Student: One target glutamate, in an acidic loop, is ringed by hydrogen bonds from the starting antibody Fv. The target is an Adenylyl/Guanylyl and SMODS C-terminal sensor domain-containing protein.

Target sequence: MAINWGPHFIVPSEVAKTFSGIVVLRENFDETLLRKELETLSLSGAILKVTNPWYYRRKNTDTWIKVGESEDREENFPVRWDTSTLENGLYEVLGRMHVLVKKGKEEKIIARQSIVEVTVKNAK

Starting design: VH: QVQLQQSGTELVMPGASVKMSCKASGYTFTSYRIHWVKQRPGQGLEWIGSISTSSGKTSHNEKFKGKATLTVDESSSTAYMQLSSLTSEDSAVYFCSRFAIIPYGEGYWGQGTSVTVSS VL: DIVLTQSPAILSVSPGERVSFSCRASQNVNVVLHWYQQRTNESPRLIIKYATLSVSGIPSRFSGSGSGTDFTLSINSVESEDIADYYCQQLQSSPYTFGGGTKLELK

Folding the sequences together gives this model.
């Protein structure tokens, strides 16, 4: 299986795919694979910043709504998504990881993203 | 093999301070926070707080602000907790831990440091 | 703070019986709840993570269920080595609180 450095949306089970209330979104991030990719791109300079913006939208709609973003690698980039006022139904959740790398005097950004379908089901 | 090795038993007087250690091995120390947990006999487990091993920034349970001071030494892969102004309420076993914060993650615990505050 | 209430405080069962431990959260934690086993004079040991996920090295007789605010740990055939205290922990929101524990005894 081809493996990349991220983002890998964490979905542990079918129970975890149905959400309500405040949802903590997290991502897996593989720095070893990132550094290998950077080497092949001739971007082996310092990693200056890693950020992880999250977005959602109702399934079959076009507009992404930003949830938030995190730089906290040690907690797997947690972002709190309040679903309590959303209509129940199918949503898509997009996670992006932006990596800022120094190349000489320049700064370069590489990014990856992942989209997952989830169900919002608030009580009542 | 991931291991969290804690310092030994402490017998201390009321009003004093104690500093205990948690040495990590078998993984990249700066990739995971270290959490601290208190256990008094018959009282269960209480989360004290955690520390970022890469930045030194802390998060505390409000109950333990002012009581517990968390630090790290990255060069020795060691986390520390200092307890100040000790009373009998501080007599407990104290654990350091790396929590399983994602479904793929694993949790690891030190063996505990016993602190007895005698008067 | 999210309060985790475990019940009962003590479970007394015979070897081979099925036993269930209850953990109730004061607020929705979705599935971000772990179960730990702690034998006398030992560190806590993670036995179930994220409400239902198995942990490597833990006997298959241990299972977890639930989501939201109500969670259950089950042992489908209790063995003598299972004598321990059992704790739930939520990692939905800091502070990352634990339940008060349930002691498992054998008759």
């Amino acid at each position: 299986m081809a493996i990349n450095w991220g983002p890998h949306f964490i979905v542990p089970s079918e129970v975890a795919k149905t959400f309500s209330g405040i949802v903590v979104l997290r991502e897996n991030f593989d720095e070893t694979l990132l550094r290998k990719e950077l080497e092949t791109l001739s971007l082996s300079g310092a990693i200056l910043k890693v950020t992880n913006p999250w977005y959602y939208r109702r399934k079959n709609t076009d507009t992404w709504i930003k949830v938030g973003e995190s730089e906290d690698r040690e907690e797997n980039f947690p972002v709190r998504w309040d679903t309590s006022t959303l209509e129940n139904g199918l949503y898509e959740v997009l996670g992006r990881m932006h990596v800022l790398v120094k190349k000489g005097k320049e700064e370069k950004i590489i990014a990856r993203q992942s989209i997952v379908e989830v169900t919002v089901k608030n009580a009542k | 093999q991931v291991q969290l090795q804690q310092s030994g038993t402490e017998l201390v007087m009321p009003g004093a301070s104690v500093k205990m250690s948690c040495k990590a091995s078998g993984y990249t120390f700066t990739s995971y926070r270290i959490h601290w947990v208190k256990q008094r006999p018959g009282q269960g487990l209480e989360w004290i707080g955690s520390i970022s091993t890469s930045s030194g920034k802390t998060s505390h349970n409000e109950k333990f602000k002012g009581k517990a001071t968390l630090t790290v030494d990255e060069s020795s892969s060691t986390a520390y907790m200092q307890l100040s102004s000790l009373t009998s309420e501080d007599s407990a076993v104290y654990f350091c831990s790396r929590f399983a914060i994602i479904p793929y993650g694993e949790g690891y615990w030190g063996q505990g440091t016993s602190v007895t505050v005698s008067s | 703070d999210i309060v985790l209430t475990q019940s009962p405080a003590i479970l007394s069962v015979s070897p081979g019986e099925r036993v269930s431990f209850s953990c109730r959260a004061s607020q929705n934690v979705n599935v971000v709840l772990h179960w730990y086993q702690q034998r006398t004079n030992e560190s806590p040991r993670l036995i179930i993570k994220y409400a239902t996920l198995s942990v490597s090295g833990i006997p298959s007789r241990f299972s977890g269920s639930g989501s939201g605010t109500d969670f259950t740990l089950s042992i489908n055939s209790v063995e003598s080595e299972d004598i321990a205290d059992y704790y739930c922990q939520q990692l939905q929101s800091s502070p990352y609180t634990f339940g008060g524990g349930t002691k498992l005894e054998l008759k």

Tutor: That is Glu74. Every structure and binding outcome here is predicted by computation, not measured. Numbering is sequential along each chain; HC and LC mark the antibody's heavy and light chains, and unmarked residues are the target's.

Student: Take HC Ser54→Ile + LC Leu53→Ile + LC Ser93→Arg. HC Ser54 hydrogen-bonds to Glu74, LC Leu53 has no stable contact, and LC Ser93 grazes Arg80. Is predicted binding worse than the starting design's?

Tutor: Yes, far worse, with no reliable pose. Isoleucine may sit poorly against a carboxylate, and the new arginine may repel Arg80.

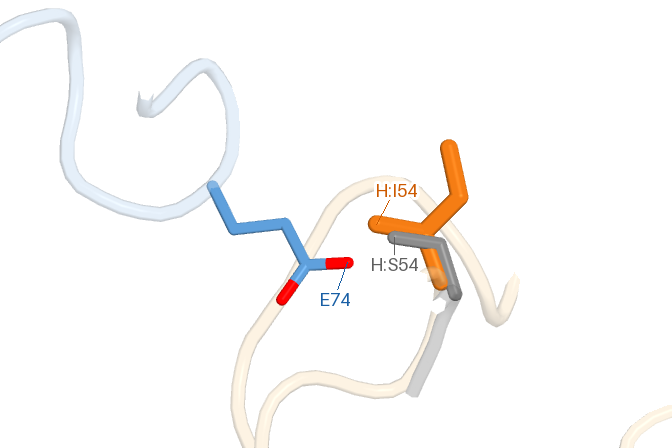
HC Ser54→Ile by Glu74, overlaid on the earlier pose, with the old side chain gray, the new orange and the target blue. In every panel, a dashed line is a polar contact in that particular model; the description keeps to bonds found in a majority of the models.

Student: Consider HC Thr53→Leu + HC Pro103→Tyr. The threonine makes a backbone hydrogen bond with Glu74, and the proline rests on Ile10. Is it correct that this design is predicted to outperform the start?

Tutor: Incorrect; it underperforms badly, and no dependable complex emerges. Losing proline may loosen CDR-H3, or leucine may disturb the loop holding Glu74.

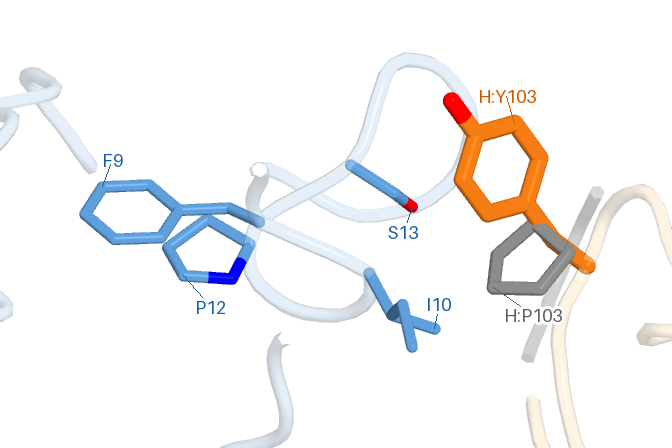
HC Pro103→Tyr with Phe9, Ile10, Pro12 and Ser13.

Student: In HC Ser31→His + HC Ile101→Phe, the serine skims Arg73 and Glu74, while the isoleucine lies against Glu75 and Asn76. Is this a predicted improvement?

Tutor: Yes, and it becomes the running best. HC His31 stacks against and hydrogen-bonds to Arg73, HC Phe101 contacts Arg26 and Glu75, and HC Ile102 gains Val11. Both rings plausibly cover the long stems of charged side chains.

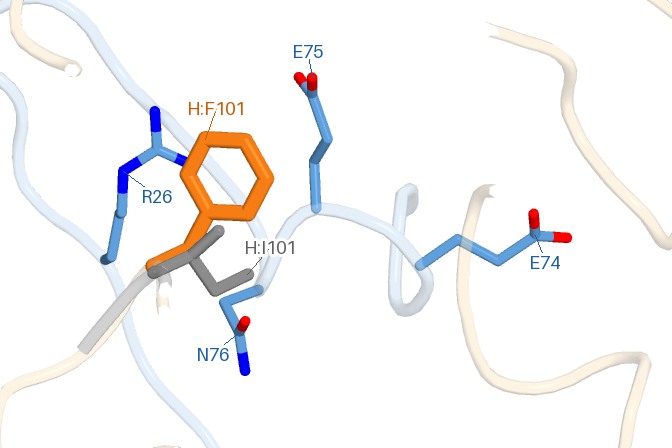
HC Ile101→Phe with Arg26, Glu74, Glu75 and Asn76.

Student: What about HC Tyr32→Trp + HC Pro103→Ile + HC Tyr104→Val? HC Tyr32 brushes Glu74, the proline now sits on Val11 and Val15, and HC Tyr104 grazes His8 and Glu14. Does the modelled design bind more tightly?

Tutor: No, much less tightly. Tryptophan only skims Glu74 and Asn76, valine meets Phe9, and isoleucine lies against Glu14 instead of the two target valines. Giving up that hydrophobic patch may be the cost.

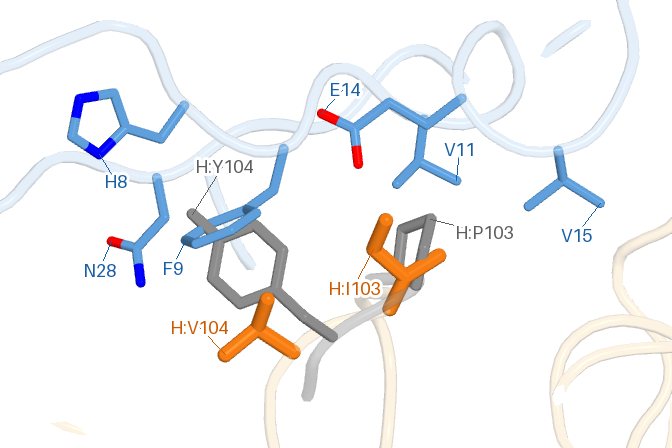
HC Pro103→Ile + HC Tyr104→Val with Phe9, Val11, Glu14 and Val15.

Student: Take HC His35→Tyr + LC Gln92→Leu. The histidine just reaches Glu75, and the glutamine hydrogen-bonds to Ile22's backbone. Is predicted binding worse?

Tutor: Yes, much worse, and the pose becomes uncertain. Leucine's side chain cannot make that bond, and tyrosine may crowd the space near Glu75.

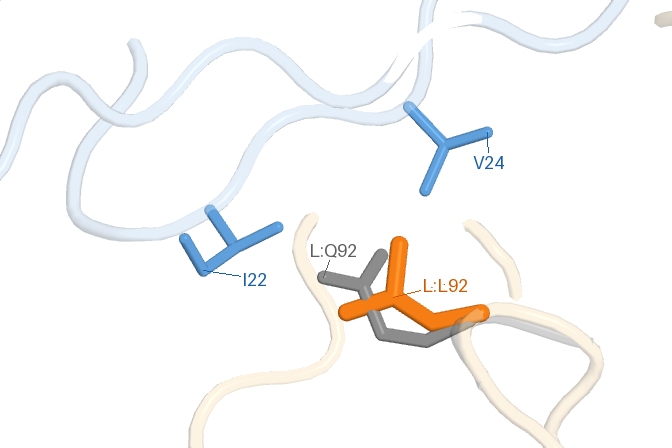
LC Gln92→Leu with Ile22 and Val24, overlaid on the earlier pose.

Student: In HC Ser54→Glu + HC Phe101→Leu, the serine bonds to Glu74 and the phenylalanine covers Arg26 and Glu75. Is this expected to outperform the running best?

Tutor: No, performance is on par, so the running best stays. Glutamate keeps only the backbone bond, leucine keeps both partners, and LC Gln92 adds a backbone bond with Arg80. Apparently neither the hydroxyl nor the ring is indispensable.

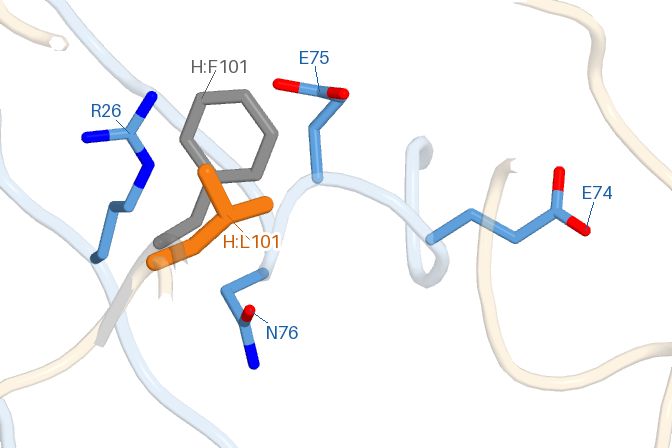
HC Phe101→Leu with Arg26, Glu74, Glu75 and Asn76.

Student: Consider HC Tyr104→Arg + HC Gly105→Gln + LC Asn30→Gln. The tyrosine grazes His8 and Glu14, the glycine has no stable contact, and the asparagine bonds to the backbone of Ser20 and Ile22. Do the predictions show an improvement?

Tutor: Yes, and all three replacements carry forward. HC Arg104 lies against Asn28, HC Gln105 hydrogen-bonds to Asn76, and LC Gln30 preserves both backbone bonds. HC Pro103 gains Glu14, though HC Thr53 loses a bond to Glu74. Longer polar side chains may suit this polar surface.

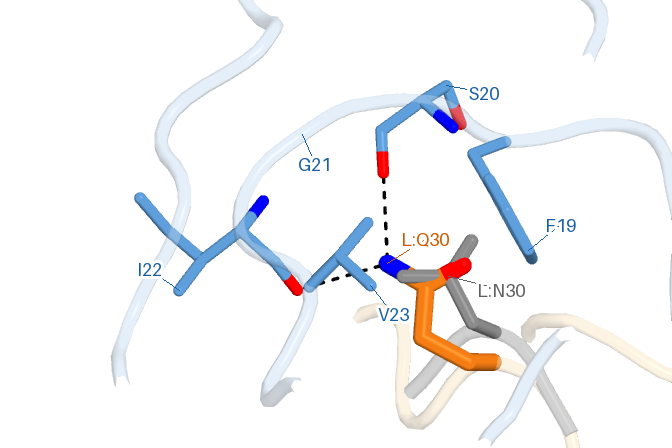
LC Asn30→Gln with Phe19, Ser20, Gly21, Ile22 and Val23.

Student: What about HC Arg33→Ser + HC Ile102→Tyr + HC Arg104→Phe? HC Arg33 contacts Glu74 and salt-bridges Glu75, the isoleucine nestles among Val11, Arg26, Asn28 and Asn76, and HC Arg104 touches Asn28. Is predicted binding tighter?

Tutor: No, far weaker, without a trustworthy pose. Serine is probably too short to cover the glutamates, and tyrosine may overfill the isoleucine's niche.

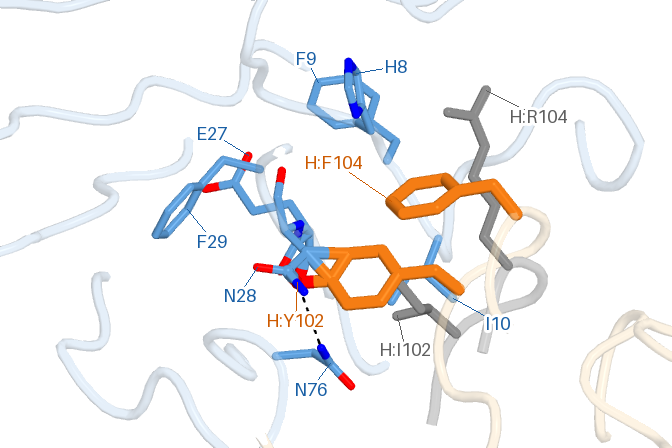
HC Ile102→Tyr + HC Arg104→Phe with Phe9, Ile10, Asn28 and Asn76.

Student: Take HC Arg104→Asn + LC Pro95→Leu. The arginine rests on Asn28, and the proline has no lasting contact. Is the modelled binding worse?

Tutor: No, about the same, and neither is kept. Asparagine only brushes Asn28, leucine stays clear of the target, and LC Tyr96 gains a hydrogen bond to Glu75. Positive charge at HC 104 seems optional.

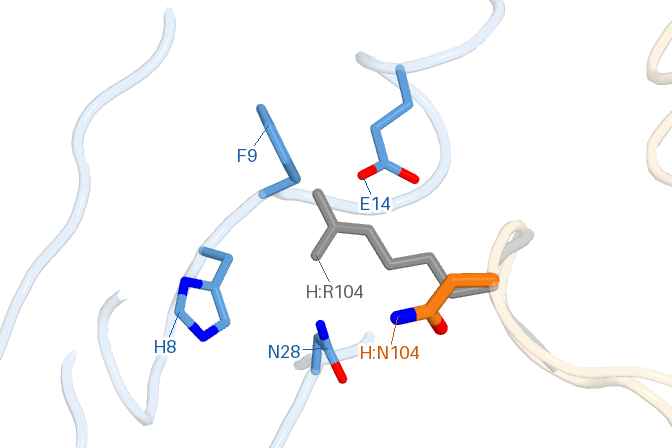
HC Arg104→Asn with His8, Phe9, Glu14 and Asn28.

Student: In HC Tyr32→Pro + HC Ser52→Tyr + LC Tyr96→Leu, HC Tyr32 skims Glu74, the serine hydrogen-bonds to it, and LC Tyr96 grazes Arg26 and Glu75. Is this predicted to outperform the running best?

Tutor: No, it falls far short. Proline still skims Glu74, leucine loses contact, and the new tyrosine lies over both glutamates, bonding to Glu75. HC Arg33 and HC Thr53 lose contacts with Glu74, and HC His31 loses a bond to Glu31. The bulky ring or the proline may distort the cradle around Glu74.

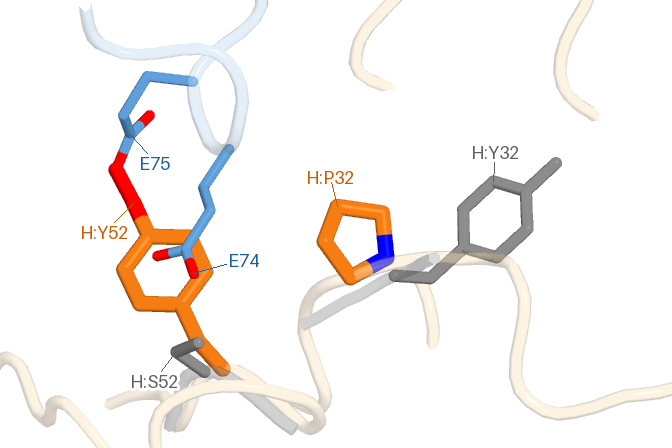
HC Ser52→Tyr + HC Tyr32→Pro with Glu74 and Glu75, the old binder overlaid on the new pose.

Student: Consider LC Leu91→His + LC Gln92→Asn. The leucine brushes Arg26, and the glutamine bonds to Ile22's backbone. Is this a predicted improvement?

Tutor: No, a step backward. Histidine still only brushes Arg26, and asparagine trades Ile22 for a backbone bond with Arg80, although HC Arg33 gains a salt bridge to Asp72. Asparagine, one carbon shorter, probably cannot reach Ile22.

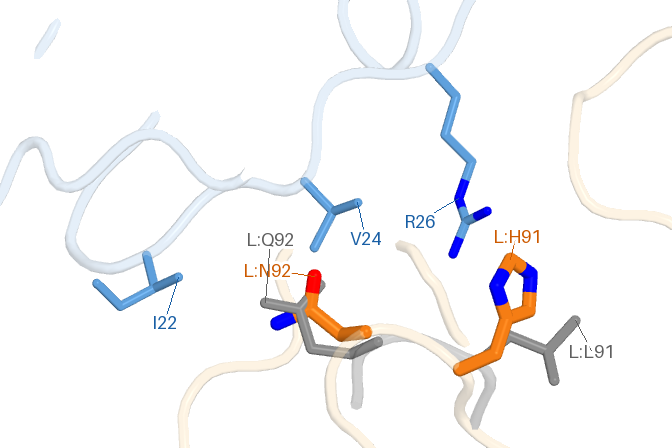
LC Leu91→His + LC Gln92→Asn with Ile22, Val24 and Arg26.

Student: What about HC Arg33→His + LC Gln30→Phe? The arginine contacts Glu74 and salt-bridges Glu75, while the glutamine bonds to the Ser20 and Ile22 backbone. Is computed binding tighter?

Tutor: No, about as tight, so neither stays. Histidine still covers both glutamates, with a hydrogen bond to Asp72 and a backbone one with Glu74, and HC Thr53 regains its Glu74 bond. Phenylalanine settles against Pro12, Ala16, Phe19 and Val23. These contacts may offset the lost ones.

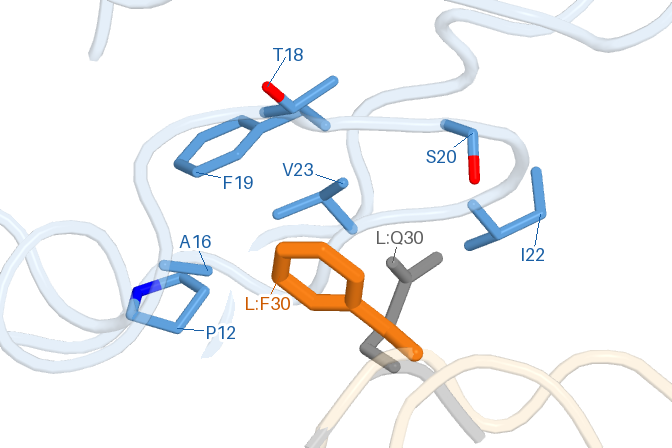
LC Gln30→Phe with Pro12, Ala16, Phe19, Ser20, Ile22 and Val23.

Student: Take HC Arg104→Tyr + LC Asn28→Asp + LC Ser93→Trp. The arginine touches target Asn28, LC Asn28 hydrogen-bonds to Ser20, and the serine grazes Arg80. Is predicted binding worse?

Tutor: Yes, worse. Tyrosine contacts Ile10 and Asn28 and bonds to Glu14, tryptophan covers Ile22 and Arg80, and aspartate loses Ser20. That lost bond might matter, but the contacts alone don't explain the decline.

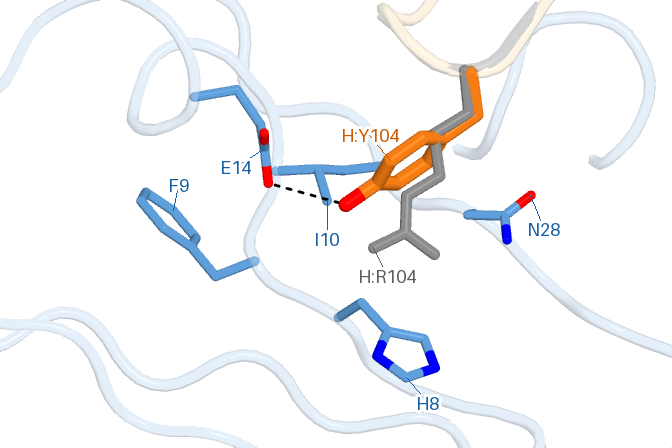
HC Arg104→Tyr with Ile10, Glu14 and Asn28.

Student: In HC Thr30→Glu + LC Val31→Gly, the threonine skims Glu74 and the valine rests on Val15. Is this expected to outperform the running best?

Tutor: No, it underperforms. Glutamate still only skims Glu74, and glycine loses Val15. Like-charge repulsion and lost hydrophobic contact could each contribute.

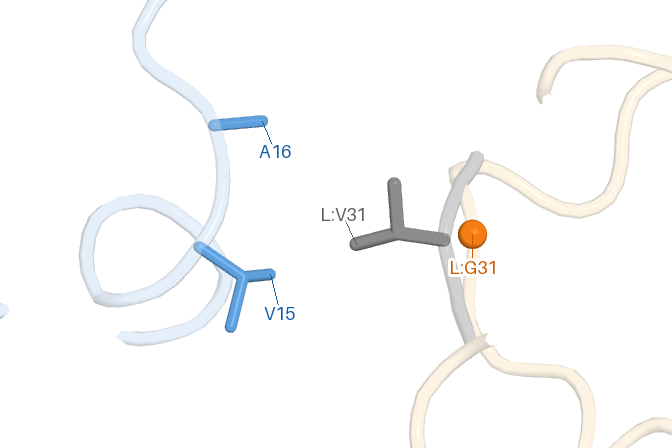
LC Val31→Gly with Val15 and Ala16.

Student: Consider HC His35→Arg + LC Tyr50→Phe. The histidine just reaches Glu75, and the tyrosine lies on Val15. Is this a predicted improvement?

Tutor: Yes, and both are kept. HC Arg35 lies against and salt-bridges Glu75, while phenylalanine retains Val15. HC Arg33 gains a salt bridge to Asp72, and hydrogen bonds form from HC Thr53 to Glu74 and LC Tyr96 to Glu75. The added positive charge likely complements the acidic loop, though the replacements are never separated.

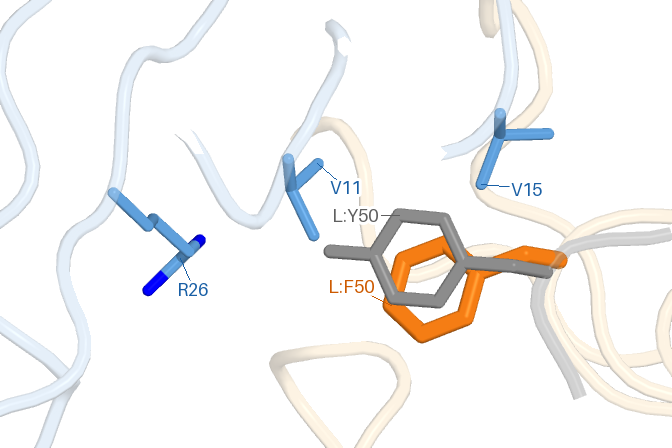
LC Tyr50→Phe with Val11, Val15 and Arg26.

Student: Which design is best overall?

Tutor: That one, with a confidently modelled interface and far better predicted binding than the start. It carries HC Ser31→His + HC His35→Arg + HC Ile101→Phe + HC Tyr104→Arg + HC Gly105→Gln + LC Asn30→Gln + LC Tyr50→Phe.

Final design: VH: QVQLQQSGTELVMPGASVKMSCKASGYTFTHYRIRWVKQRPGQGLEWIGSISTSSGKTSHNEKFKGKATLTVDESSSTAYMQLSSLTSEDSAVYFCSRFAFIPRQEGYWGQGTSVTVSS VL: DIVLTQSPAILSVSPGERVSFSCRASQNVQVVLHWYQQRTNESPRLIIKFATLSVSGIPSRFSGSGSGTDFTLSINSVESEDIADYYCQQLQSSPYTFGGGTKLELK

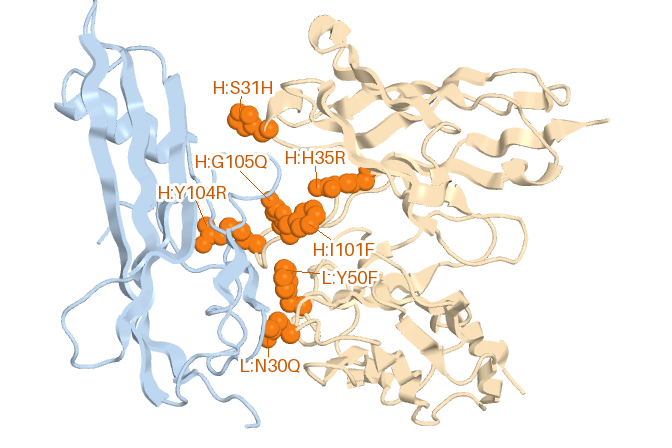
The final complex, target pale blue and binder pale orange, with changed side chains as orange spheres.

Student: What does this target want from a binder?

Tutor: Replacements always come in groups, so individual credit is inferred. For the acidic loop, the predictions favor arginines at HC 33 and 35, small hydroxyl-bearing residues at HC 52–54 around Glu74, and histidine at HC 31 against Arg73. Histidine at HC 33 and glutamate at HC 54 appear tolerated.

In CDR-H3, they favor phenylalanine or leucine at HC 101, isoleucine at 102, proline at 103 and polar side chains at 104 and 105. Val15 suits hydrophobic partners at LC 31, 50 and 53. Glutamines at LC 30 and 92 reach the target backbone at Ile22, though phenylalanine offers an alternative at LC 30.

They disfavor bulky or greasy replacements at HC 52–54, losing HC Pro103, shrinking HC Arg33 to serine or LC Val31 to glycine, and replacing LC Gln92 with a side chain that cannot bond to Ile22.